The target is adenosylcobinamide kinase from the Terrabacteria group: MTAVTLLIGGARSGKSALAGELAKKWGGPVTFIATGEARDDEMAARIARHRDERDETWTTVEEPIEIAKTIAEVAAEDLVILDCLTLWASNLMDRGSDPRDGEARAREASSALSRRNTPAIVITNEVGSGIVPDNELARAYRDLLGSINSIFAADATHVLFVSAGRVTPMKRTDEVIDDVLDR

The starting binder is a nanobody, numbered sequentially along its chain: EVQLVESGGGLVQAGGSLRLFCAASGFTSSISTFAWLRQAPGKRREWVAYIRRDGDTAYADSVRDRFTISRDNAKNTVSLQMNSLKPEDTAIYFCAASRLSIVRINGGTRGFHHWGQGTQVTVSS

Here is the predicted structure of the unmutated complex.
Amino acid sequence: MTAVTLLIGGARSGKSALAGELAKKWGGPVTFIATGEARDDEMAARIARHRDERDETWTTVEEPIEIAKTIAEVAAEDLVILDCLTLWASNLMDRGSDPRDGEARAREASSALSRRNTPAIVITNEVGSGIVPDNELARAYRDLLGSINSIFAADATHVLFVSAGRVTPMKRTDEVIDDVLDR
Amino acid sequence: EVQLVESGGGLVQAGGSLRLFCAASGFTSSISTFAWLRQAPGKRREWVAYIRRDGDTAYADSVRDRFTISRDNAKNTVSLQMNSLKPEDTAIYFCAASRLSIVRINGGTRGFHHWGQGTQVTVSS
């Protein structure tokens, strides 16, 4: 079985830097799955930041939609970085996907990661902590990404909240229920 | 199953040209990226060029502006036009295919699911 780690936090929280550090400490081959287009300036910058001379074994793959299939095709020895659920959810909405289809795709992708025998790192943004958006499309996106994040978090070995360059592990509810109830 | 068969290799003098062909057969609709790789005597296999389904291409620095990869989806063939050949280009050239949409390879041969048997290219000085 493998360790699947979900990195969740806000924009510019340090998630990409932490993913890079984890991959560097891994020391083995890496496949980086970009859910945004490689020609997009922000995604291109993320791809470039993970590139250096010592990362000769990195492969970068572009997959905006079919991430479960792509995960299944990654070389067995590679650590997987999935960057990111935030853009992936946006891609699903742009193609008119039903929210139930998006959730089903998330369950399939999360299961594909769990079946691997190497670590996986999944990057996403926290949603729902801010001001409620004043338009229907933004609310639908927030709800979809929130559901996707919950699906991945439920299956993840580790969920790490990343903020201001710092990190804290998030406990599962079953780990704290007895303490809350003083039992 | 996908099968890849290379042809077009041979002996050529430095400064000359060759065109390699790769015929793909079988379940080729699953292939997102075709590539040419090469292995010189005593060296590791290295990528030379790749082409994605959408037509995007990339080349190793050592062959940029001399080699051109192209893809004919109707014929399920991939070709490599090699111009201004140098003795350093002497190698066995392999056609390879991946079900992944590869944007960048930082060296190595991982990510390719299907391989041809290779064709010899020898460049005499």
């Amino acid at each position: 079985m493998t360790a699947v780690t979900l990195l969740i936090g806000g924009a510019r929280s340090g998630k990409s830097a932490l993913a890079g550090e984890l991959a560097k400490k891994w020391g083995g081959p890496v496949t980086f799955i970009a859910t945004g287009e490689a020609r997009d300036d922000e995604m291109a910058a993320r791809i470039a930041r993970h590139r250096d001379e010592r990362d000769e074994t990195w492969t970068t793959v572009e997959e905006p939609i079919e991430i479960a299939k792509t995960i299944a095709e990654v070389a067995a020895e590679d650590l997987v970085i999935l960057d990111c659920l935030t853009l992936w959810a946006s891609n699903l909405m742009d193609r008119g996907s039903d929210p139930r289809d998006g959730e089903a795709r998330a369950r399939e992708a999360s299961s594909a990661l769990s079946r691997r025998n190497t670590p996986a790192i999944v990057i996403t943004n926290e949603v729902g902590s801010g001001i409620v958006p004043d338009n229907e499309l933004a609310r639908a996106y927030r709800d979809l990404l929130g559901s996707i994040n919950s699906i991945f978090a439920a299956d993840a070995t580790h969920v790490l909240f990343v903020s201001a360059g710092r990190v804290t592990p998030m406990k599962r509810t079953d780990e704290v229920i007895d303490d809350v109830l003083d039992r | 199953e996908v099968q890849l068969v290379e042809s077009g290799g041979g002996l050529v003098q430095a400064g000359g040209s060759l065109r390699l062909f790769c015929a793909a057969s079988g379940f080729t609709s699953s292939i997102s990226t075709f590539a040419w790789l090469r292995q010189a005597p005593g060296k590791r296999r290295e990528w030379v060029a790749y082409i994605r389904r959408d037509g995007d291409t990339a080349y190793a620095d050592s062959v940029r502006d001399r080699f051109t990869i192209s893809r004919d989806n109707a014929k399920n063939t991939v070709s490599l036009q090699m111009n201004s050949l140098k003795p350093e280009d002497t190698a066995i050239y392999f056609c390879a295919a991946s079900r992944l949409s590869i944007v960048r390879i930082n060296g190595g041969t991982r990510g390719f699911h299907h391989w041809g048997q290779g064709t010899q290219v020898t460049v005499s000085s």

All structures and binding effects here are computed estimates that only experiments could confirm.

Does S to E at position 30 make this nanobody a weaker binder? No, predicted binding is essentially unchanged. The CDR1 serine has no steady partner, and the glutamate only grazes the target's K69, apparently too little to matter. The starting design remains the parent, the one we build on.

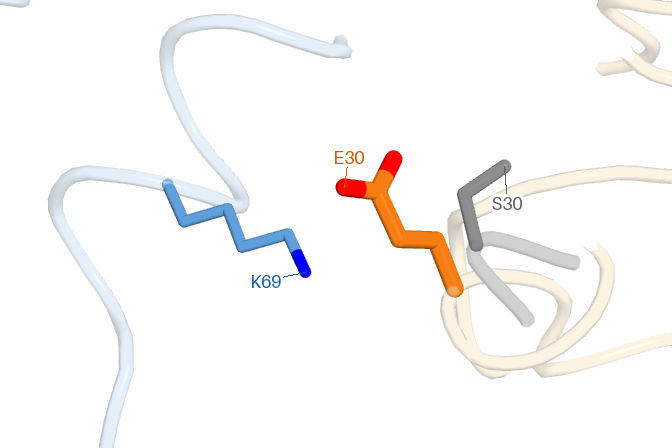
S to E at position 30 near target K69, with the old side chain gray, the new one orange and target residues blue. Each close-up shows one of several predicted models, with close polar atoms joined by dashes; a bond that most other predictions lack is treated as absent in the text.

Suppose I claim that R to Y at position 104 improves on the parent. Do you agree? You should: it is predicted to bind better. The CDR3 arginine lies against the target's R51, placing two positive charges together. Tyrosine keeps that packing and the backbone hydrogen bond to target T60, and also rests on target W58. Nearby, binder N106 gains a hydrogen bond to the backbone of target E56, while binder I102 leaves target T59. Relief of charge repulsion is a likely reason for the gain, and this variant becomes the parent.

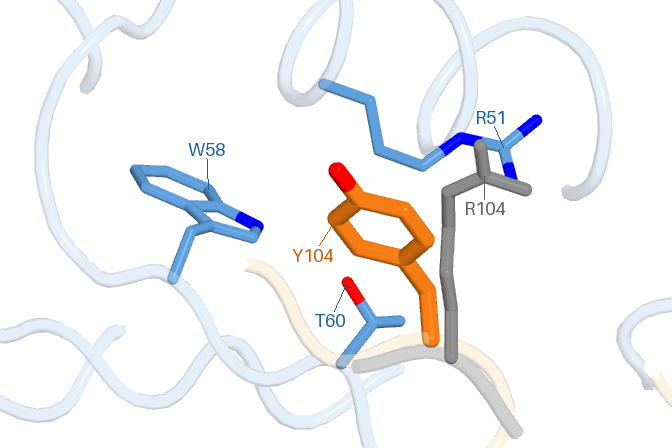
R to Y at position 104, with target R51, W58 and T60.

Is D to A at position 56 a gain, a loss or a wash? A wash, by prediction. The CDR2 aspartate forms a salt bridge with the target's R39, and alanine makes no lasting contact. The bridge seems to contribute little, and the parent stays.

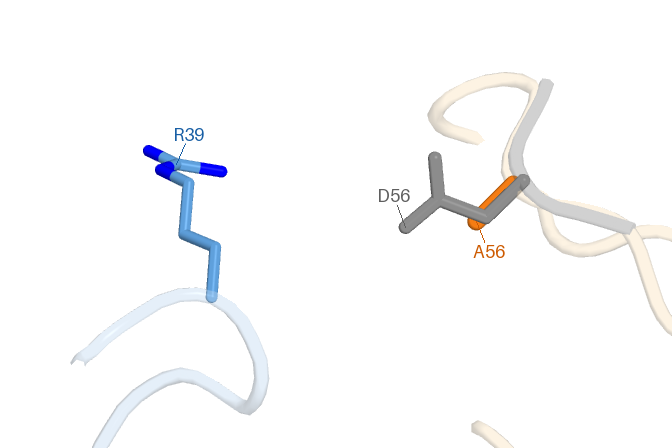
D to A at position 56, with target R39.

Does R to Q at position 99 undermine what the parent does well? Yes, modelled binding falls. The CDR3 arginine both lies against the target's E73 and pairs with its charge. Neutral glutamine keeps the packing without the salt bridge, and the binder's recently gained contacts with target W58 and E56 slip too. The charge pair probably matters, and we keep arginine.

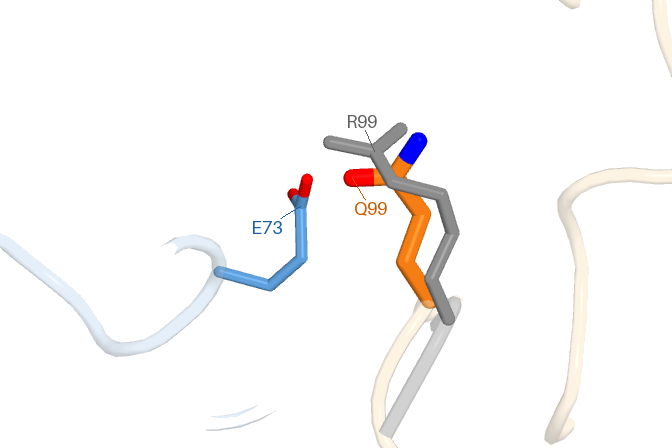
R to Q at position 99, with target E73.

Does R to S at position 99 weaken the binder? Yes, it is predicted to be weaker. Serine hydrogen bonds to the target's E73 but gives up the packing and the salt bridge, and binder D56 parts from target R39. With two neutral replacements falling short, we can infer that E73 prefers a positive partner.

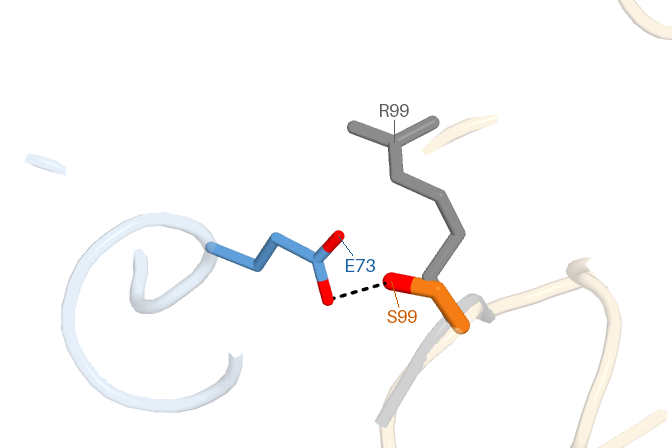
R to S at position 99, with target E73.

Someone says that L to T at position 100 makes a better binder. Agree or disagree? Disagree: it is predicted to bind far worse. The CDR3 leucine nestles against the target's V61, T70 and E73. With threonine, the nanobody cannot be placed reliably, so we have no new contacts to read. A shorter, more polar side chain plausibly removes a hydrophobic anchor. Leucine stays.

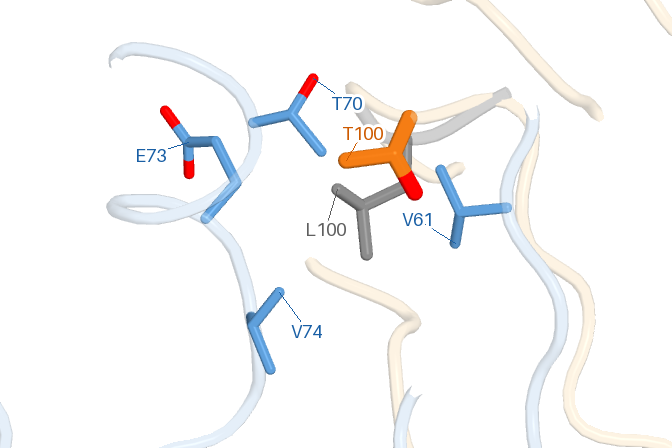
L to T at position 100, laid onto the parent's pose, with target V61, T70, E73 and V74.

A quick check on S to N at position 101: gain, loss or wash? The prediction is a wash. Both residues hold the target's E62 backbone to backbone, a hydrogen bond that needs no particular side chain. Binder V103 stops leaning on E62 at no evident cost, and we keep the parent.

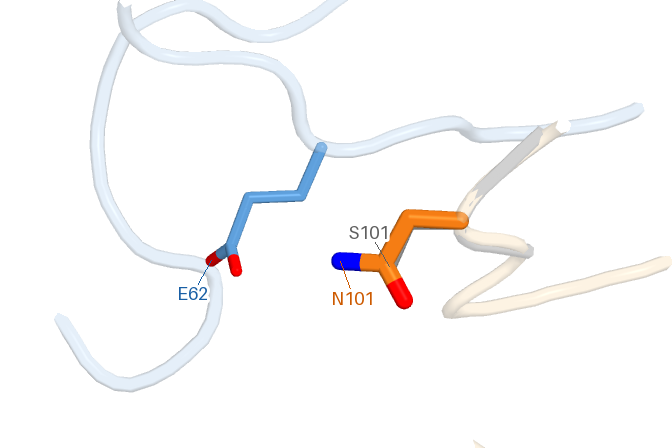
S to N at position 101, with target E62.

Does D to Q at position 56 undercut the parent? No, it keeps pace in predicted binding. Glutamine, like alanine, gives up the salt bridge to the target's R39 and finds no stable replacement. Aspartate stays, but compare this with position 99: salt bridges evidently differ in worth.

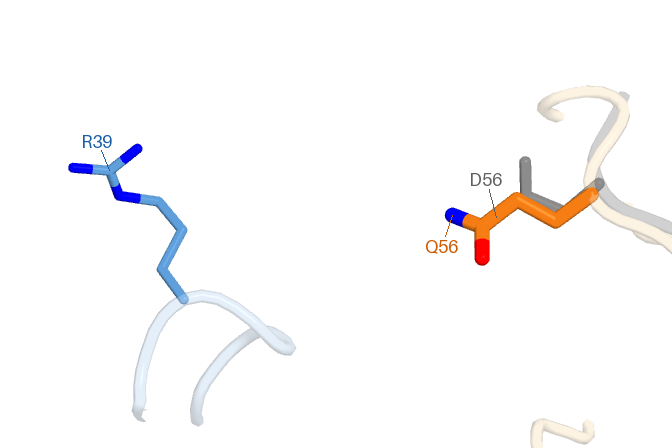
D to Q at position 56, with target R39.

Is the nanobody weaker with S to K at position 32? No, it is predicted to be stronger. The CDR1 serine has no regular contact with the target, whereas lysine reaches the target's E63 and forms a salt bridge. Its length and positive charge seem to add an attachment point without disturbing the others. This variant, carrying K32 and Y104, is now the parent.

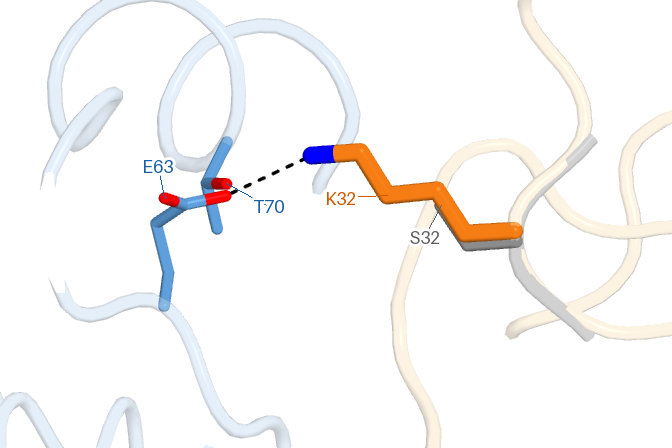
S to K at position 32, with target E63 and T70.

I put it to you that L to F at position 100 beats the parent. Would you agree? You should disagree, as computed binding is worse. Phenylalanine keeps leucine's contacts with the target's V61, T70 and E73 and adds V74, but binder H113 loses its hydrogen bond to the backbone of target E73. Perhaps the rigid ring is too bulky to settle in without shifting its neighbours. We keep leucine.

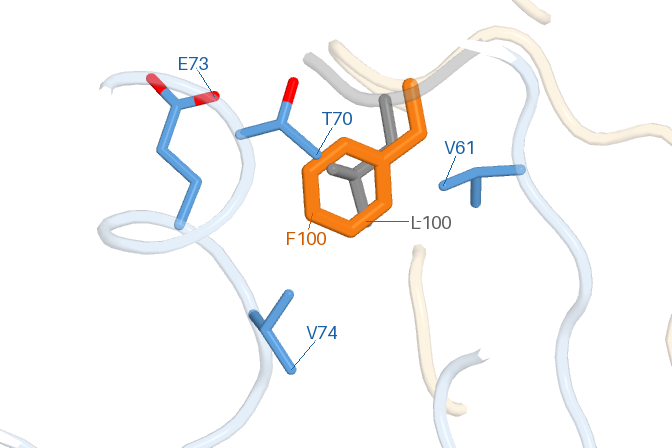
L to F at position 100, with target V61, T70, E73 and V74.

What about Y to G at position 104: gain, loss or wash? It is a predicted wash. Glycine gives up the ring's packing on the target's R51 and W58 and keeps only the backbone bond to target T60. This suggests that the earlier gain here owes more to removing arginine than to adding a ring. Tyrosine remains in the parent.

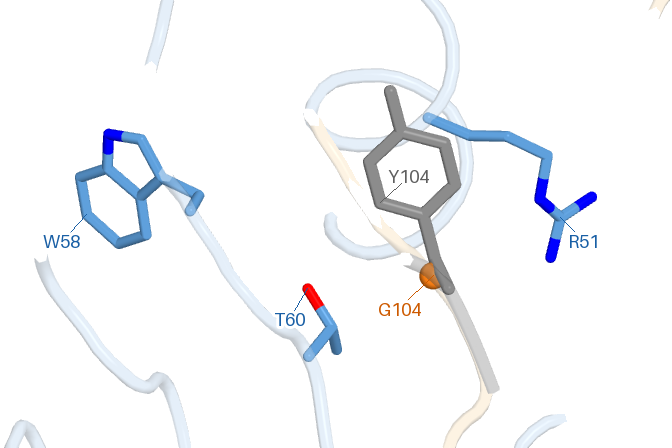
Y to G at position 104, with target R51, W58 and T60.

Does G to P at position 111 undermine the parent's strengths? No, it builds on them, with better predicted binding. The CDR3 glycine has no consistent partner, while proline sits against the target's T59, and binder L100 now reaches target V74 as well. Added contact may help, as may replacing a very flexible residue in the loop. We carry this mutation forward.

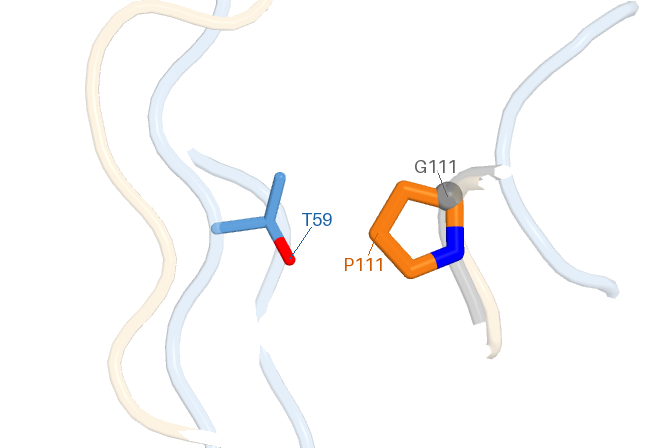
G to P at position 111, with target T59.

Does H to K at position 113 make a weaker binder? Yes, weaker in the prediction. Histidine and lysine both hydrogen bond from CDR3 to the backbone of the target's E73, so the contacts do not explain the loss. Histidine stays.

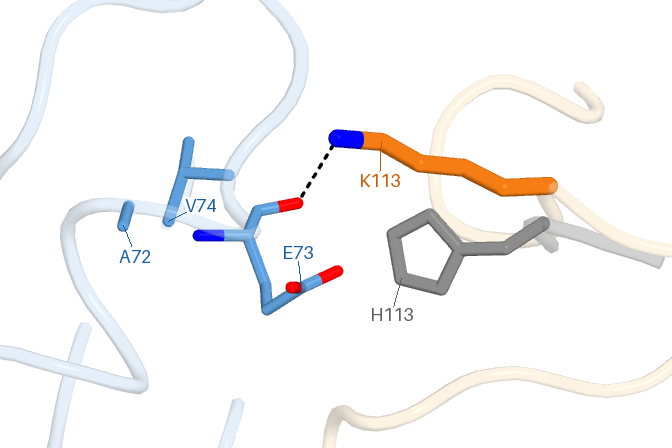
H to K at position 113, with target A72, E73 and V74.

Take the claim that P to N at position 111 gives a better binder. Agree or disagree? Disagree: it is expected to bind about equally. Asparagine trades proline's packing for hydrogen bonds to the target's T31 and T59 and the backbone of its A75, while binder I102 returns to T59. It appears that either polar or nonpolar contact can serve here. The parent keeps proline.

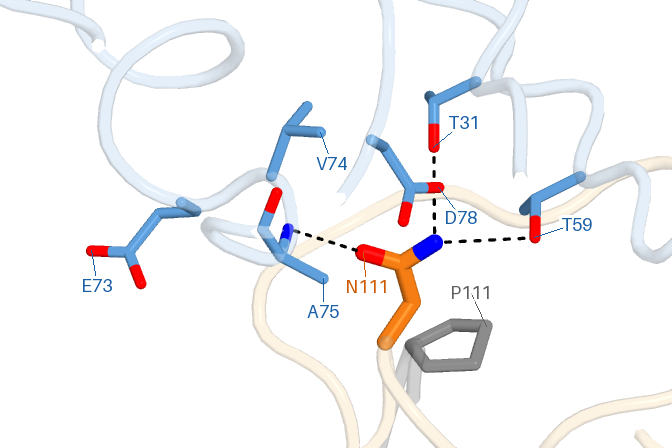
P to N at position 111, with target T31, T59, E73, V74, A75 and D78.

Would you call D to T at position 54 a gain, a loss or a wash? As modelled, a wash. The CDR2 aspartate sits near the target's E62, another negative charge, and threonine removes that pairing without making a steady contact. The repulsion may be mild, perhaps screened by water. The parent is unchanged.

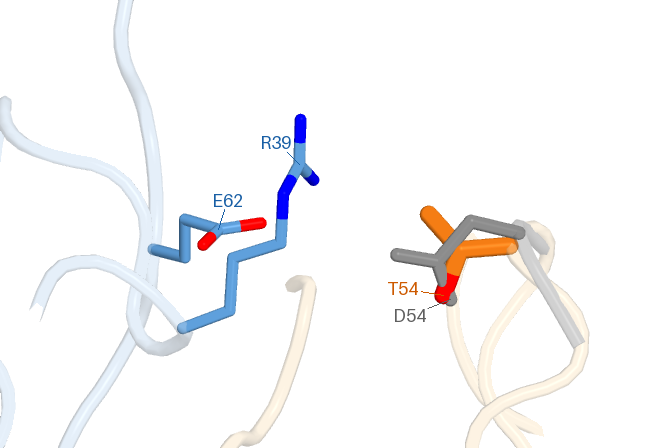
D to T at position 54, with target R39 and E62.

Does S to W at position 101 spoil what the parent has? No, predicted binding holds level. Tryptophan keeps the backbone bond to the target's E62 and lays its ring on that residue. Meanwhile binder D54 is no longer close to E62, and binder L100 loses touch with target V74. Serine, asparagine and tryptophan fare alike, so the backbone probably does the work, and serine stays.

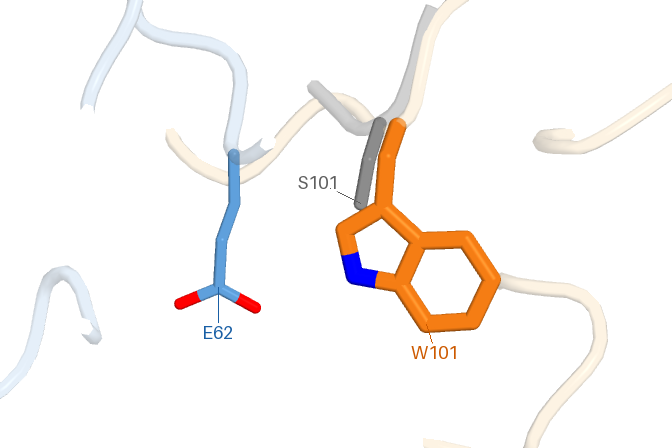
S to W at position 101, with target E62.

The best design overall combines S to K at position 32, R to Y at position 104 and G to P at position 111. It has a confidently modelled interface and is predicted to bind far better than the start.

Its sequence is: EVQLVESGGGLVQAGGSLRLFCAASGFTSSIKTFAWLRQAPGKRREWVAYIRRDGDTAYADSVRDRFTISRDNAKNTVSLQMNSLKPEDTAIYFCAASRLSIVYINGGTRPFHHWGQGTQVTVSS

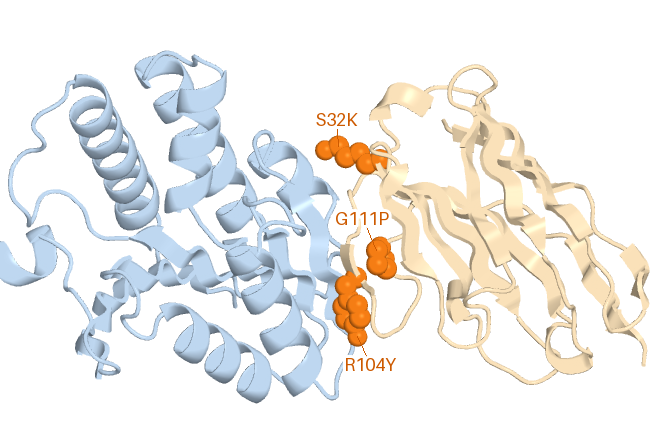
The whole final complex, with the target pale blue, the binder pale orange and the side chains that differ from the start as orange spheres.

So what does this target want from a binder? The predictions favor a CDR3 that runs along the target's strand, with binder positions 101, 103, 104 and 106 making backbone hydrogen bonds to target E62, T60 and W58. Among side chains, they favor a medium-sized hydrophobic leucine at 100 against target V61, T70, E73 and V74, arginine at 99 facing target E73, lysine at 32 facing target E63, and histidine over lysine at 113. Binder R110 also pairs with target D78, though no variant tests it. Position 104, beside target R51, does better uncharged, and position 111 does well with proline or asparagine engaging target T59.

The changes tried at binder positions 30, 54, 56 and 101 make little predicted difference. What the predictions advise against is a positive charge at 104, a neutral residue at 99, glycine at 111, an aromatic ring at 100 and, above all, a small polar residue such as threonine in that leucine's place.